# Mutating an antibody against an EthD domain-containing protein

The target is an EthD domain-containing protein from Sandarakinorhabdus, possibly a single domain of it. The site is a mostly helical surface with adjoining loops, and the binder is an antibody Fv.

Target sequence: MAMAKLVVTYPADPGATFDRDYYVKVHLPLCQQHFGPAGMTGGEALFPLADDSPFLCLGILSFTDPAAIGAAMAVPGVGEVFADIANFTSVQPTATAMA

Starting Fv: VH: EVQLVQSGAEVKKPGESLKISCKGSGYDFTHQIIGWVRQMPGKGLEWMGIIIFSVGRSRYSPSFQGQVTISADKSISTAYLQWSSLKASDTAMYYCARLEFLGMTFVFDIWGQGTMVTVSS VL: DIQMTQSPSTLSASVGDRVTITCRASQSIGSNLAWYQQRPGKAPKLLIYKASNLHSGVPSRFSGSGSGTEFTLTISSLQPDDFATYYCQHSKQYQPSFTFGQGTKVEIK

This is the structural model for those sequences.
């Protein structure tokens, strides 16, 4: 029962945009829809309190175990999750598996 | 068998509107991102935009932003490309194609047969 | 924006010839390149993704190589069905954003 998280980092590049409402109301539910069968148990967004943050957002996707993260990347709908990123941000995120 | 079937050829006049369709069959929507590609007579391929069926959102190539509307009706597995006012320069073959996520990139793995659109006075 | 330039524009060859088509990117694109075949009057068909991976059902006479800014598509022994136009295509990693090369027409000599 080694729970795991996929921490998705959205950098605050010059001129970058991030639609917080879309991310929370549309994108995270899309992640749950596609990754839930592979073991995603929840998602949350953290937004900076200060204007000078190096990040626009930290997305935290929780999984039942580390192997579930790999399984999520192989689900049939993974392409839709990645394609949706351009609908809420101008930046390319990075993702790190953490326990 | 997975197929994309497009609506038939169109002959139109400048200023008229047009909506062409692309219907998927033989699969269960595991790859529900449809792109549109233009090929002008004797020319190469140009990406126009995509539609993500599950969220109903379109993204456009900069050259086509504001020039066309891409939409979908996921209940009938159909994507659309439409013009509010056609120009003679819109004369071209229009392909729809399914996007597949391979090697951490998107490719066009299944293509429709094409819809020829002719716009002339 | 990234530009994709193919060479040659047109190539004449005979059945059995080894054919090499080049695609050059204006900036490094890693291995984020695909190749398509379009026979006259037909829709394009995916051949190669991620520079070197054969798509399902593509004959082994097709191969792709390269990374960075220089890429090649090779047909080891040209067959009658291979007379077609070939397009390279860049796609950003994780993003549905695309640029096609202008095409290379392979004609019968």
């Amino acid at each position: 029962m080694a729970m795991a998280k996929l921490v998705v980092t959205y950098p605050a590049d010059p001129g970058a945009t991030f639609d917080r409402d879309y991310y929370v109301k549309v994108h995270l539910p899309l992640c749950q829809q596609h990754f839930g069968p592979a073991g995603m148990t929840g998602g949350e967004a953290l937004f900076p309190l200060a204007d000078d943050s190096p990040f626009l957002c930290l997305g935290i996707l929780s999984f039942t175990d580390p192997a579930a993260i790999g399984a999520a990347m192989a689900v049939p709908g993974v392409g839709e999750v990645f394609a949706d990123i351009a609908n809420f941000t101008s930046v390319q995120p990075t993702a790190t598996a953490m326990a | 068998e997975v197929q994309l079937v497009q609506s038939g050829a169109e002959v139109k006049k400048p200023g008229e509107s047009l909506k062409i369709s692309c219907k998927g069959s033989g699969y269960d929507f595991t790859h529900q991102i449809i792109g549109w590609v233009r090929q002008m007579p004797g020319k190469g391929l140009e990406w126009m935009g995509i539609i993500i069926f599950s969220v109903g959102r379109s993204r456009y190539s900069p050259s086509f932003q504001g020039q066309v509307t891409i939409s979908a009706d996921k209940s009938i597995s159909t994507a659309y490309l439409q013009w509010s006012s056609l120009k003679a320069s819109d004369t071209a073959m229009y392909y729809c194609a399914r996007l597949e996520f391979l090697g951490m990139t998107f490719v066009f793995d299944i293509w429709g047969q094409g819809t020829m659109v002719t716009v002339s006075s | 924006d990234i530009q994709m330039t193919q060479s040659p524009s047109t190539l004449s060859a005979s059945v059995g010839d080894r054919v090499t088509i080049t695609c050059r990117a204006s900036q490094s694109i890693g291995s984020n390149l695909a190749w398509y075949q379009q026979r006259p009057g037909k829709a394009p068909k995916l051949l190669i993704y991620k520079a070197s991976n054969l798509h399902s059902g593509v004959p082994s006479r097709f191969s792709g190589s390269g990374s960075g800014t220089e890429f090649t598509l090779t047909i080891s022994s040209l067959q009658p069905d291979d007379f077609a136009t070939y397009y390279c295509q860049h796609s950003k990693q994780y993003q549905p954003s695309f640029t096609f090369g202008q095409g290379t027409k392979v004609e019968i000599k």

Numbering is sequential along each chain. Binder residues are marked heavy or light, and all others belong to the target. The structures and binding effects described here come from computation, not experiment. Each candidate is built on and compared with the baseline, the best design so far.

## Light K92D

Q: Light Lys92, in CDR-L3, has no lasting contact with the target. What does reversing its charge do?

A: The mutation is predicted to be helpful and joins the baseline. The aspartate makes no lasting contact either, but heavy Met104 now meets Phe82, and light Tyr94 reaches Ile85 and Pro93. The benefit is probably indirect, arising from how the loops settle.

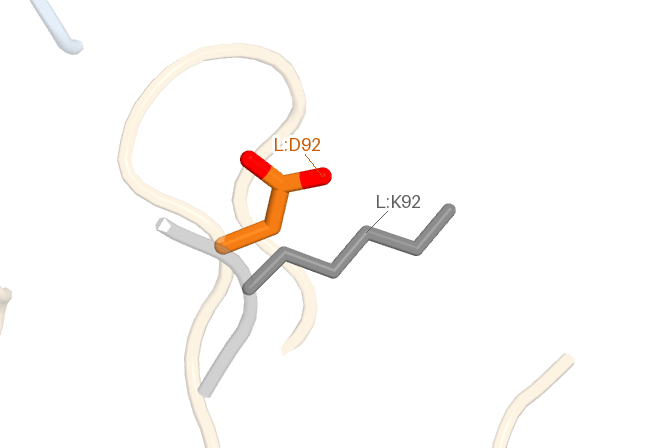
Light K92D, with the old side chain gray and the new one orange; target residues, blue in close-ups, are too distant to appear here. Each close-up shows one of several predicted models, with close polar atoms joined by dashes; the text counts only contacts that most of the models share.

## Heavy I52E

Q: Heavy Ile52, in CDR-H2, rests against Glu80, Ala83 and Asp84. How does glutamate fare there?

A: It is predicted to be very harmful. Glutamate keeps the Ala83 contact and hydrogen-bonds to Asn87, but sits close to the negative Asp84. Repulsion and lost nonpolar packing likely outweigh the new bond.

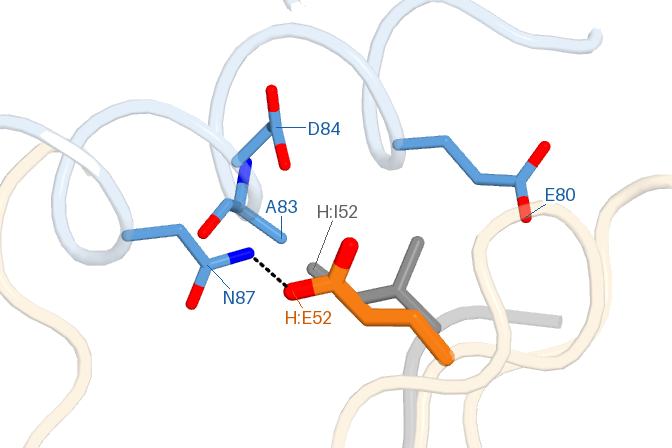
Heavy I52E with Glu80, Ala83, Asp84 and Asn87.

## Heavy S58Y

Q: Heavy Ser58, in CDR-H2, only grazes Asn87. What happens with tyrosine in its place?

A: This candidate is predicted to be very harmful. The ring finds no stable partner on the target, and heavy Ile52 loses Asp84, suggesting that the bulk disturbs the loop.

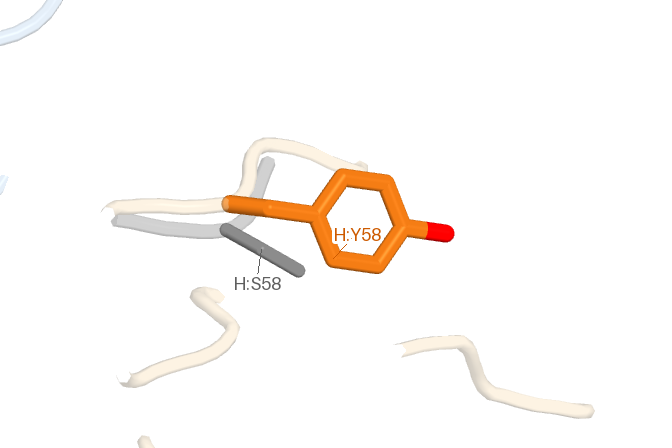
Heavy S58Y, with no target residue near enough to draw.

## Light Y94T

Q: Light Tyr94, in CDR-L3, lies against Phe82, Ile85, Gln92 and Pro93. How does threonine compare?

A: Threonine is predicted to be harmful. It loses Phe82 while keeping the other contacts, probably because a short, branched side chain cannot cover as much surface as a ring.

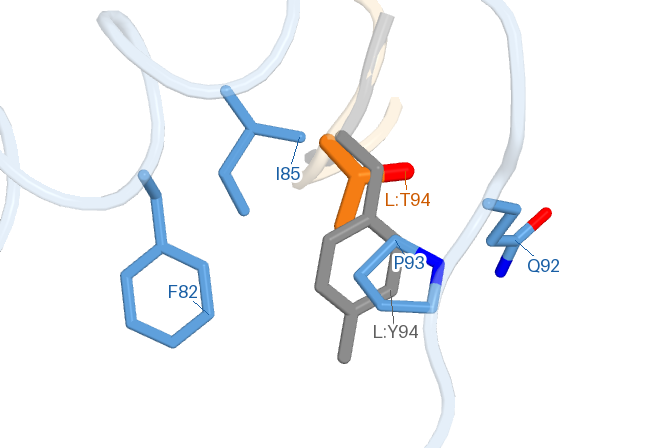
Light Y94T with Phe82, Ile85, Gln92 and Pro93.

## Heavy R59I

Q: Heavy Arg59, in CDR-H2, leans on Ala86. What follows from changing it to isoleucine?

A: The swap is predicted to be strongly harmful. Isoleucine merely brushes Ala83, Ala86 and Asn87, while heavy Ile52 loses Asp84 and heavy Val55 loses Val26. Arginine's long reach may help seat the whole loop.

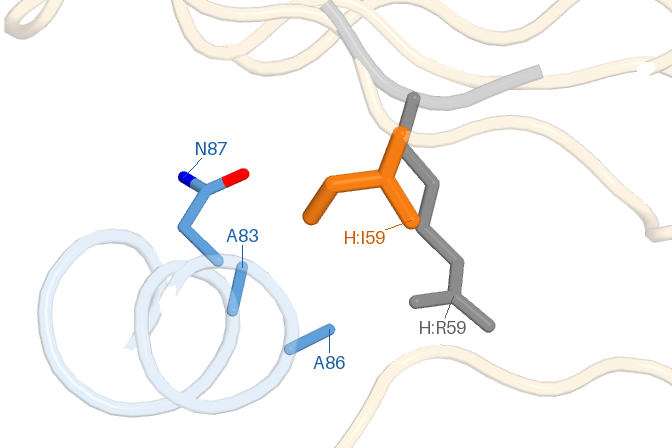
Heavy R59I with Ala83, Ala86 and Asn87.

## Heavy Q32F

Q: Heavy Gln32, in CDR-H1, has only glancing contact with Glu80. What does phenylalanine do here?

A: Its effect is predicted to be harmful. Contact with Glu80 stays marginal, so the design seems to give up a polar group without gaining any packing.

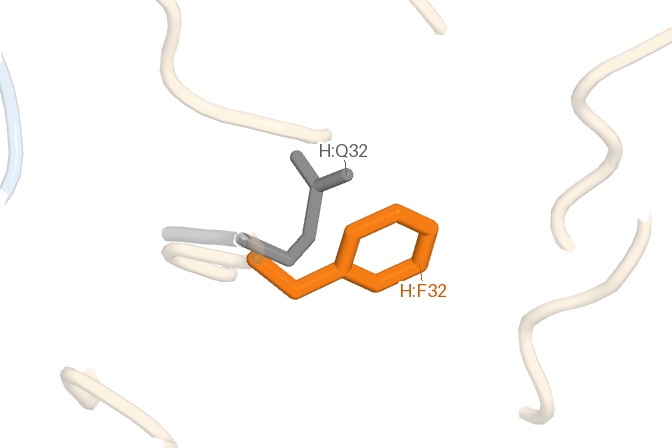
Heavy Q32F, with no target residue close enough to show.

## Heavy S58Q

Q: Suppose heavy Ser58, at the fringe of Asn87, becomes glutamine. What is the result?

A: Glutamine is predicted to be harmful, though less so than tyrosine. It still only skims Asn87. Both replacements are larger than serine, which suggests that this position prefers a small residue.

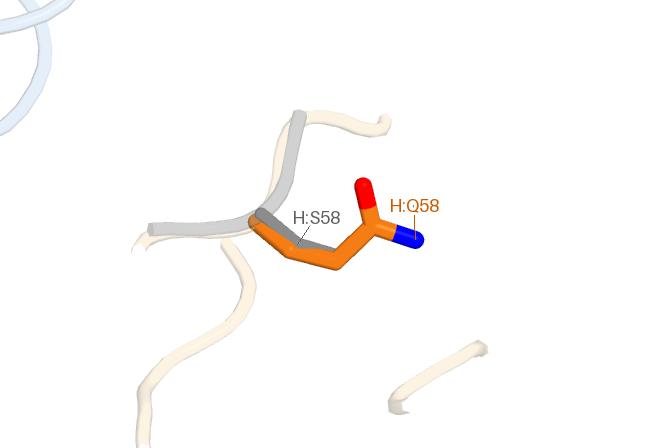
Heavy S58Q, with no target residue within drawing range.

## Heavy Q32I

Q: What if heavy Gln32, just within reach of Glu80, becomes isoleucine?

A: This mutation is predicted to be harmful. Isoleucine engages Glu80 no better, and heavy Val55 loses Val26. As with phenylalanine, a purely nonpolar side chain appears to find nothing useful here.

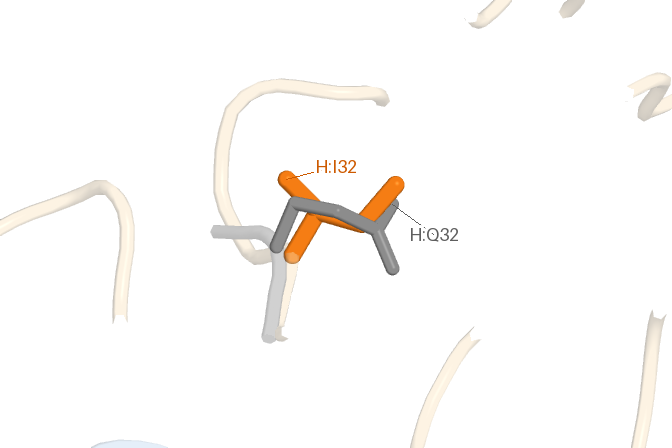
Heavy Q32I, with no target residue near enough to appear.

## Heavy F53G

Q: Heavy Phe53, in CDR-H2, hydrogen-bonds to Glu80 through its backbone. What happens when glycine replaces it?

A: Removing the side chain is predicted to be harmful. The backbone bond survives, but heavy Val55 parts from Val26. Glycine allows more backbone motion and may loosen the loop.

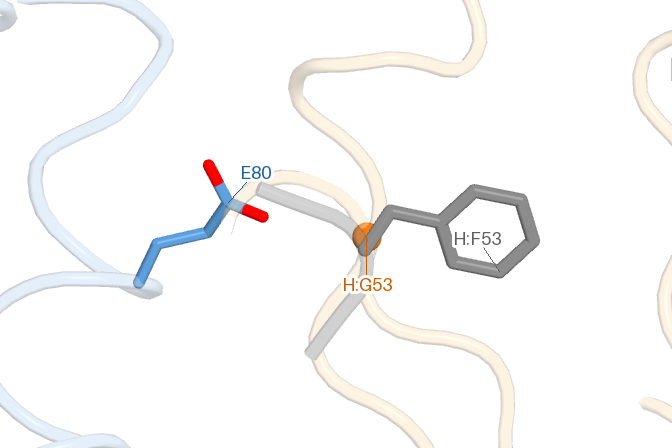
Heavy F53G with Glu80.

## Light Q95P

Q: Light Gln95, in CDR-L3, contacts Ala86 and hydrogen-bonds to the backbone of Thr89 and Val91. How does proline fare?

A: Proline is predicted to be helpful and is carried forward. It gives up those bonds and only grazes Ala86. However, light Tyr94 picks up Ala86 and a bond to the Thr89 backbone while leaving Phe82 and Pro93, and heavy Val55 gains Asp84. Removing glutamine may free space for the neighbouring tyrosine.

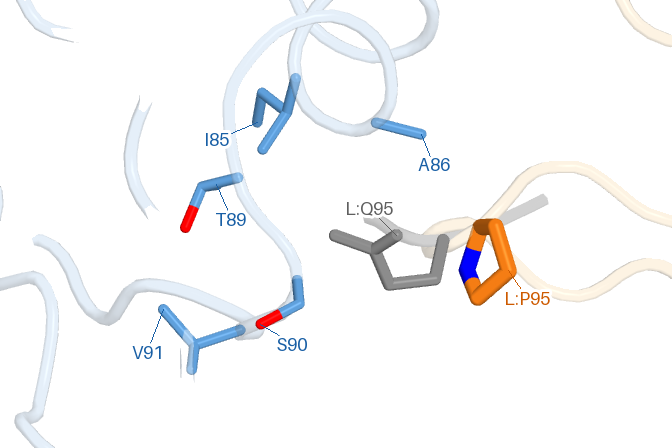
Light Q95P with Ile85, Ala86, Thr89, Ser90 and Val91.

## Heavy F106L

Q: Heavy Phe106, in CDR-H3, covers Gly79 and Ala83. What changes with leucine?

A: Leucine is predicted to be harmful. It hardly reaches either residue, and light Tyr94 regains Pro93 but loses Ala86, Ser90 and its Thr89 bond. Glycine and alanine leave a low patch on the helix, which a broad ring probably fills better.

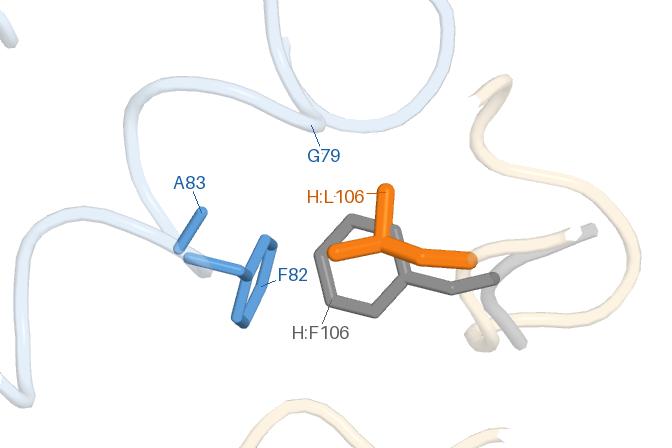
Heavy F106L with Gly79, Phe82 and Ala83.

## Heavy R57L

Q: Heavy Arg57, in CDR-H2, sits against Tyr22 and Asn87. What comes of putting leucine there?

A: The result is predicted to be severely harmful. The antibody adopts a different pose, with the leucine against Pro76. Arginine's length and polar tip may help fix the original orientation.

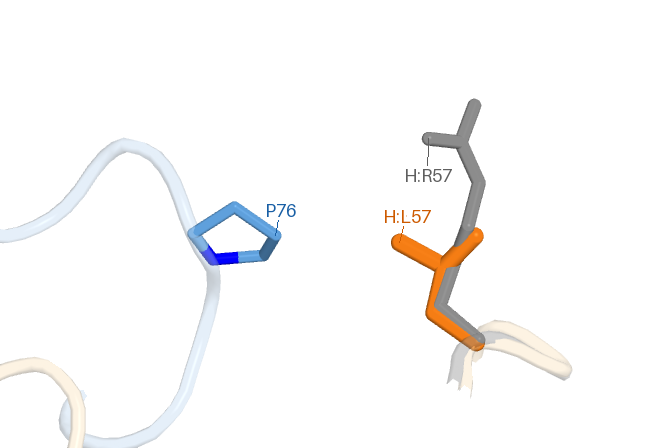
Heavy R57L with Pro76, the old binder laid onto the new pose.

## Light P95A

Q: Light Pro95 makes faint contact with Ala86. How does alanine compare?

A: Alanine is predicted to be harmless but no better, so proline stays. It has no lasting target contact. Heavy Arg59 gains hydrogen bonds to Asn87 and the Ala83 backbone, heavy Ile33 loses Gly79, and light Tyr94 trades Ala86 and its Thr89 bond for Pro93. These shifts may cancel, and proline's rigidity seems unnecessary.

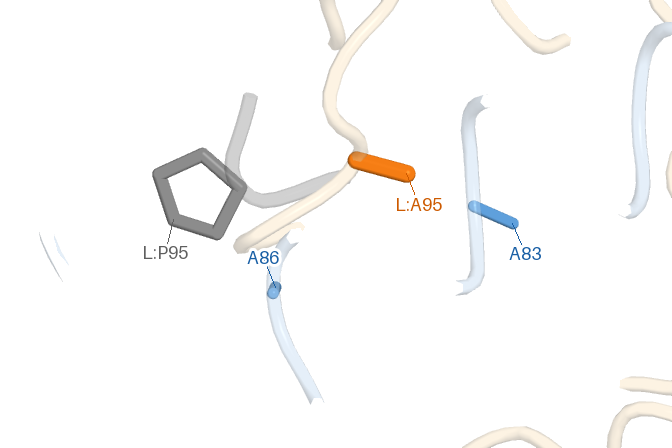
Light P95A with Ala83 and Ala86.

## Heavy Q32H

Q: In the present baseline, heavy Gln32 brushes Pro76 and Glu80. What does histidine do?

A: Histidine is predicted to be helpful and enters the baseline. It settles against Pro76 and Gly77, heavy Glu100 gains a hydrogen bond to the Gly77 backbone, and heavy His31 moves from His34 to Gln33. A compact polar ring may suit this loop's backbone in a way that phenylalanine and isoleucine do not.

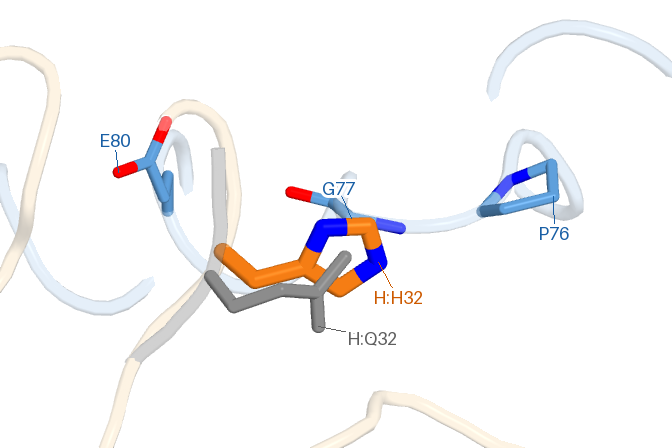
Heavy Q32H with Pro76, Gly77 and Glu80.

## Heavy V55I

Q: Heavy Val55, in CDR-H2, nestles against Val26 and Leu30. What does isoleucine's extra carbon do?

A: The addition is predicted to be very harmful. Isoleucine touches the same residues, so the contacts do not explain the result. A tight limit on space is one possibility.

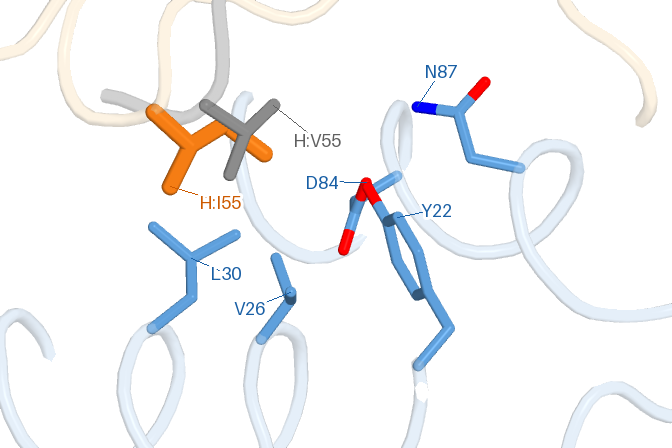
Heavy V55I with Tyr22, Val26, Leu30, Asp84 and Asn87.

## Heavy F101L

Q: Heavy Phe101, in CDR-H3, presses against Val78, Gly79 and Phe82. What happens with leucine?

A: The exchange is predicted to be neutral, and the baseline keeps phenylalanine. Leucine holds the same contacts, and light Tyr94 adds a bond to the Ser90 backbone. Nonpolar bulk appears sufficient for this patch.

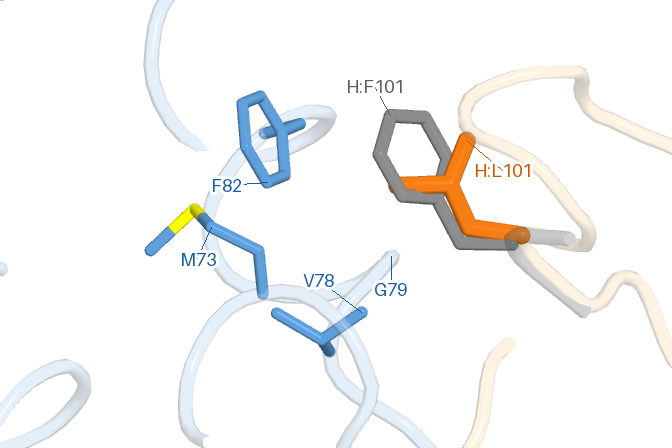
Heavy F101L with Met73, Val78, Gly79 and Phe82.

## Heavy F53L

Q: Heavy Phe53 meets Glu80 through a backbone hydrogen bond. How does leucine fare in this position?

A: Leucine is predicted to be helpful and is kept. The backbone bond remains, and heavy His31 loses a hydrogen bond to Gln33, so the contacts leave the gain unexplained. A medium side chain may support the loop better than either glycine or a large ring.

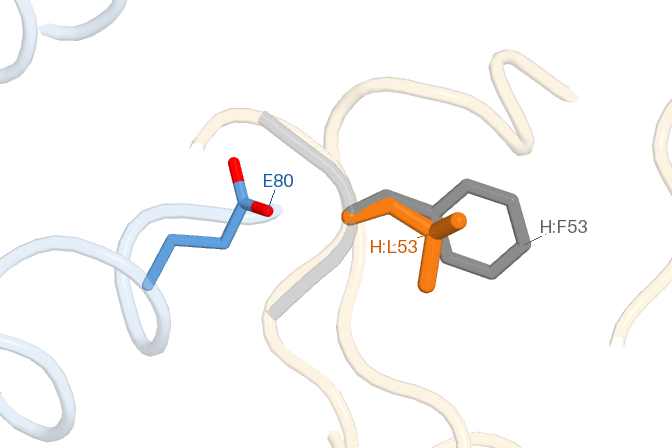
Heavy F53L with Glu80.

## Light Y94H

Q: Light Tyr94 now touches Ile85, Ala86, Ser90, Val91 and Gln92, and hydrogen-bonds to the backbone of Thr89, Ser90 and Val91. How does histidine compare?

A: It is predicted to be harmless, with no clear gain, so tyrosine remains. Histidine keeps the packing, extends it to Thr89 and loses only the Ser90 bond, while heavy Arg59 gains contact with Ala86 and a bond to Asn87. Unlike threonine, another polar ring seems able to do tyrosine's job.

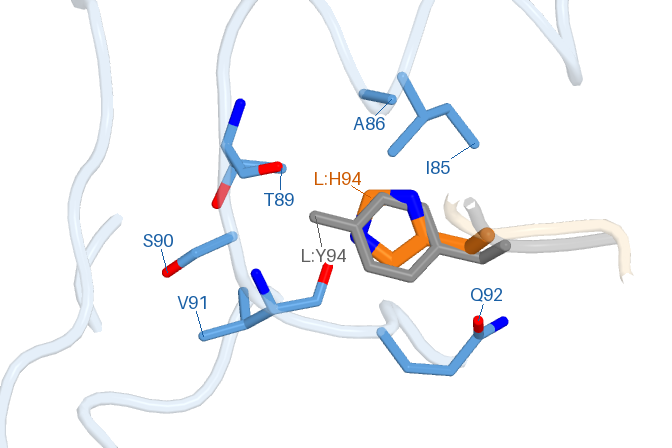
Light Y94H with Ile85, Ala86, Thr89, Ser90, Val91 and Gln92.

## Heavy Q32H/F53L with light K92D/Q95P

The best design combines heavy Q32H/F53L with light K92D/Q95P. It is predicted to be far better than the starting Fv, and its interface is modelled with confidence.

Final Fv: VH: EVQLVQSGAEVKKPGESLKISCKGSGYDFTHHIIGWVRQMPGKGLEWMGIIILSVGRSRYSPSFQGQVTISADKSISTAYLQWSSLKASDTAMYYCARLEFLGMTFVFDIWGQGTMVTVSS VL: DIQMTQSPSTLSASVGDRVTITCRASQSIGSNLAWYQQRPGKAPKLLIYKASNLHSGVPSRFSGSGSGTEFTLTISSLQPDDFATYYCQHSDQYPPSFTFGQGTKVEIK

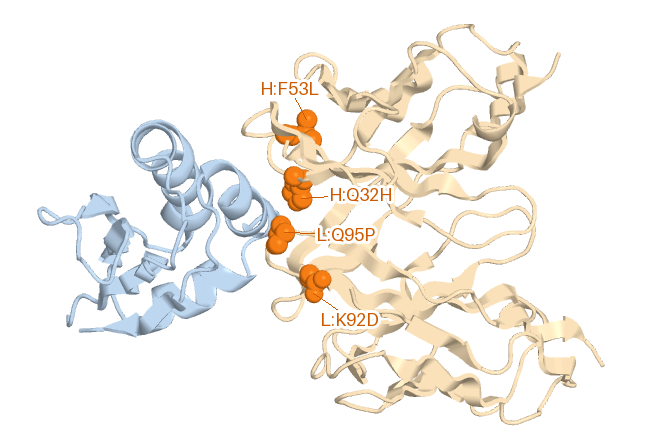
The final complex, with the target pale blue, the binder pale orange and side chains that differ from the start as orange spheres.

## What the target wants

The predictions favor a binder centred on the helix from Val78 to Asn87. Glu80 takes hydrogen bonds from heavy Ser54 and the backbone of heavy Leu53, while heavy Ile33, Ile52, Phe101, Met104 and Phe106 supply nonpolar packing. Heavy position 106 prefers a ring, whereas heavy 101 also accepts leucine.

Around that core, they favor histidine at heavy 32 beside Pro76 and Gly77, valine at heavy 55 against Val26 and Leu30, and long arginines at heavy 57 and 59. Light 94 is best filled by a hydrogen-bonding ring facing the Thr89 to Gln92 loop. Side chains with little direct contact matter too, with leucine favored at heavy 53, aspartate at light 92, and proline or alanine at light 95.

The predictions argue against negative charge at heavy 52 near Asp84, purely nonpolar residues at heavy 32, 57 or 59, glycine at heavy 53, and added bulk at heavy 55 or 58.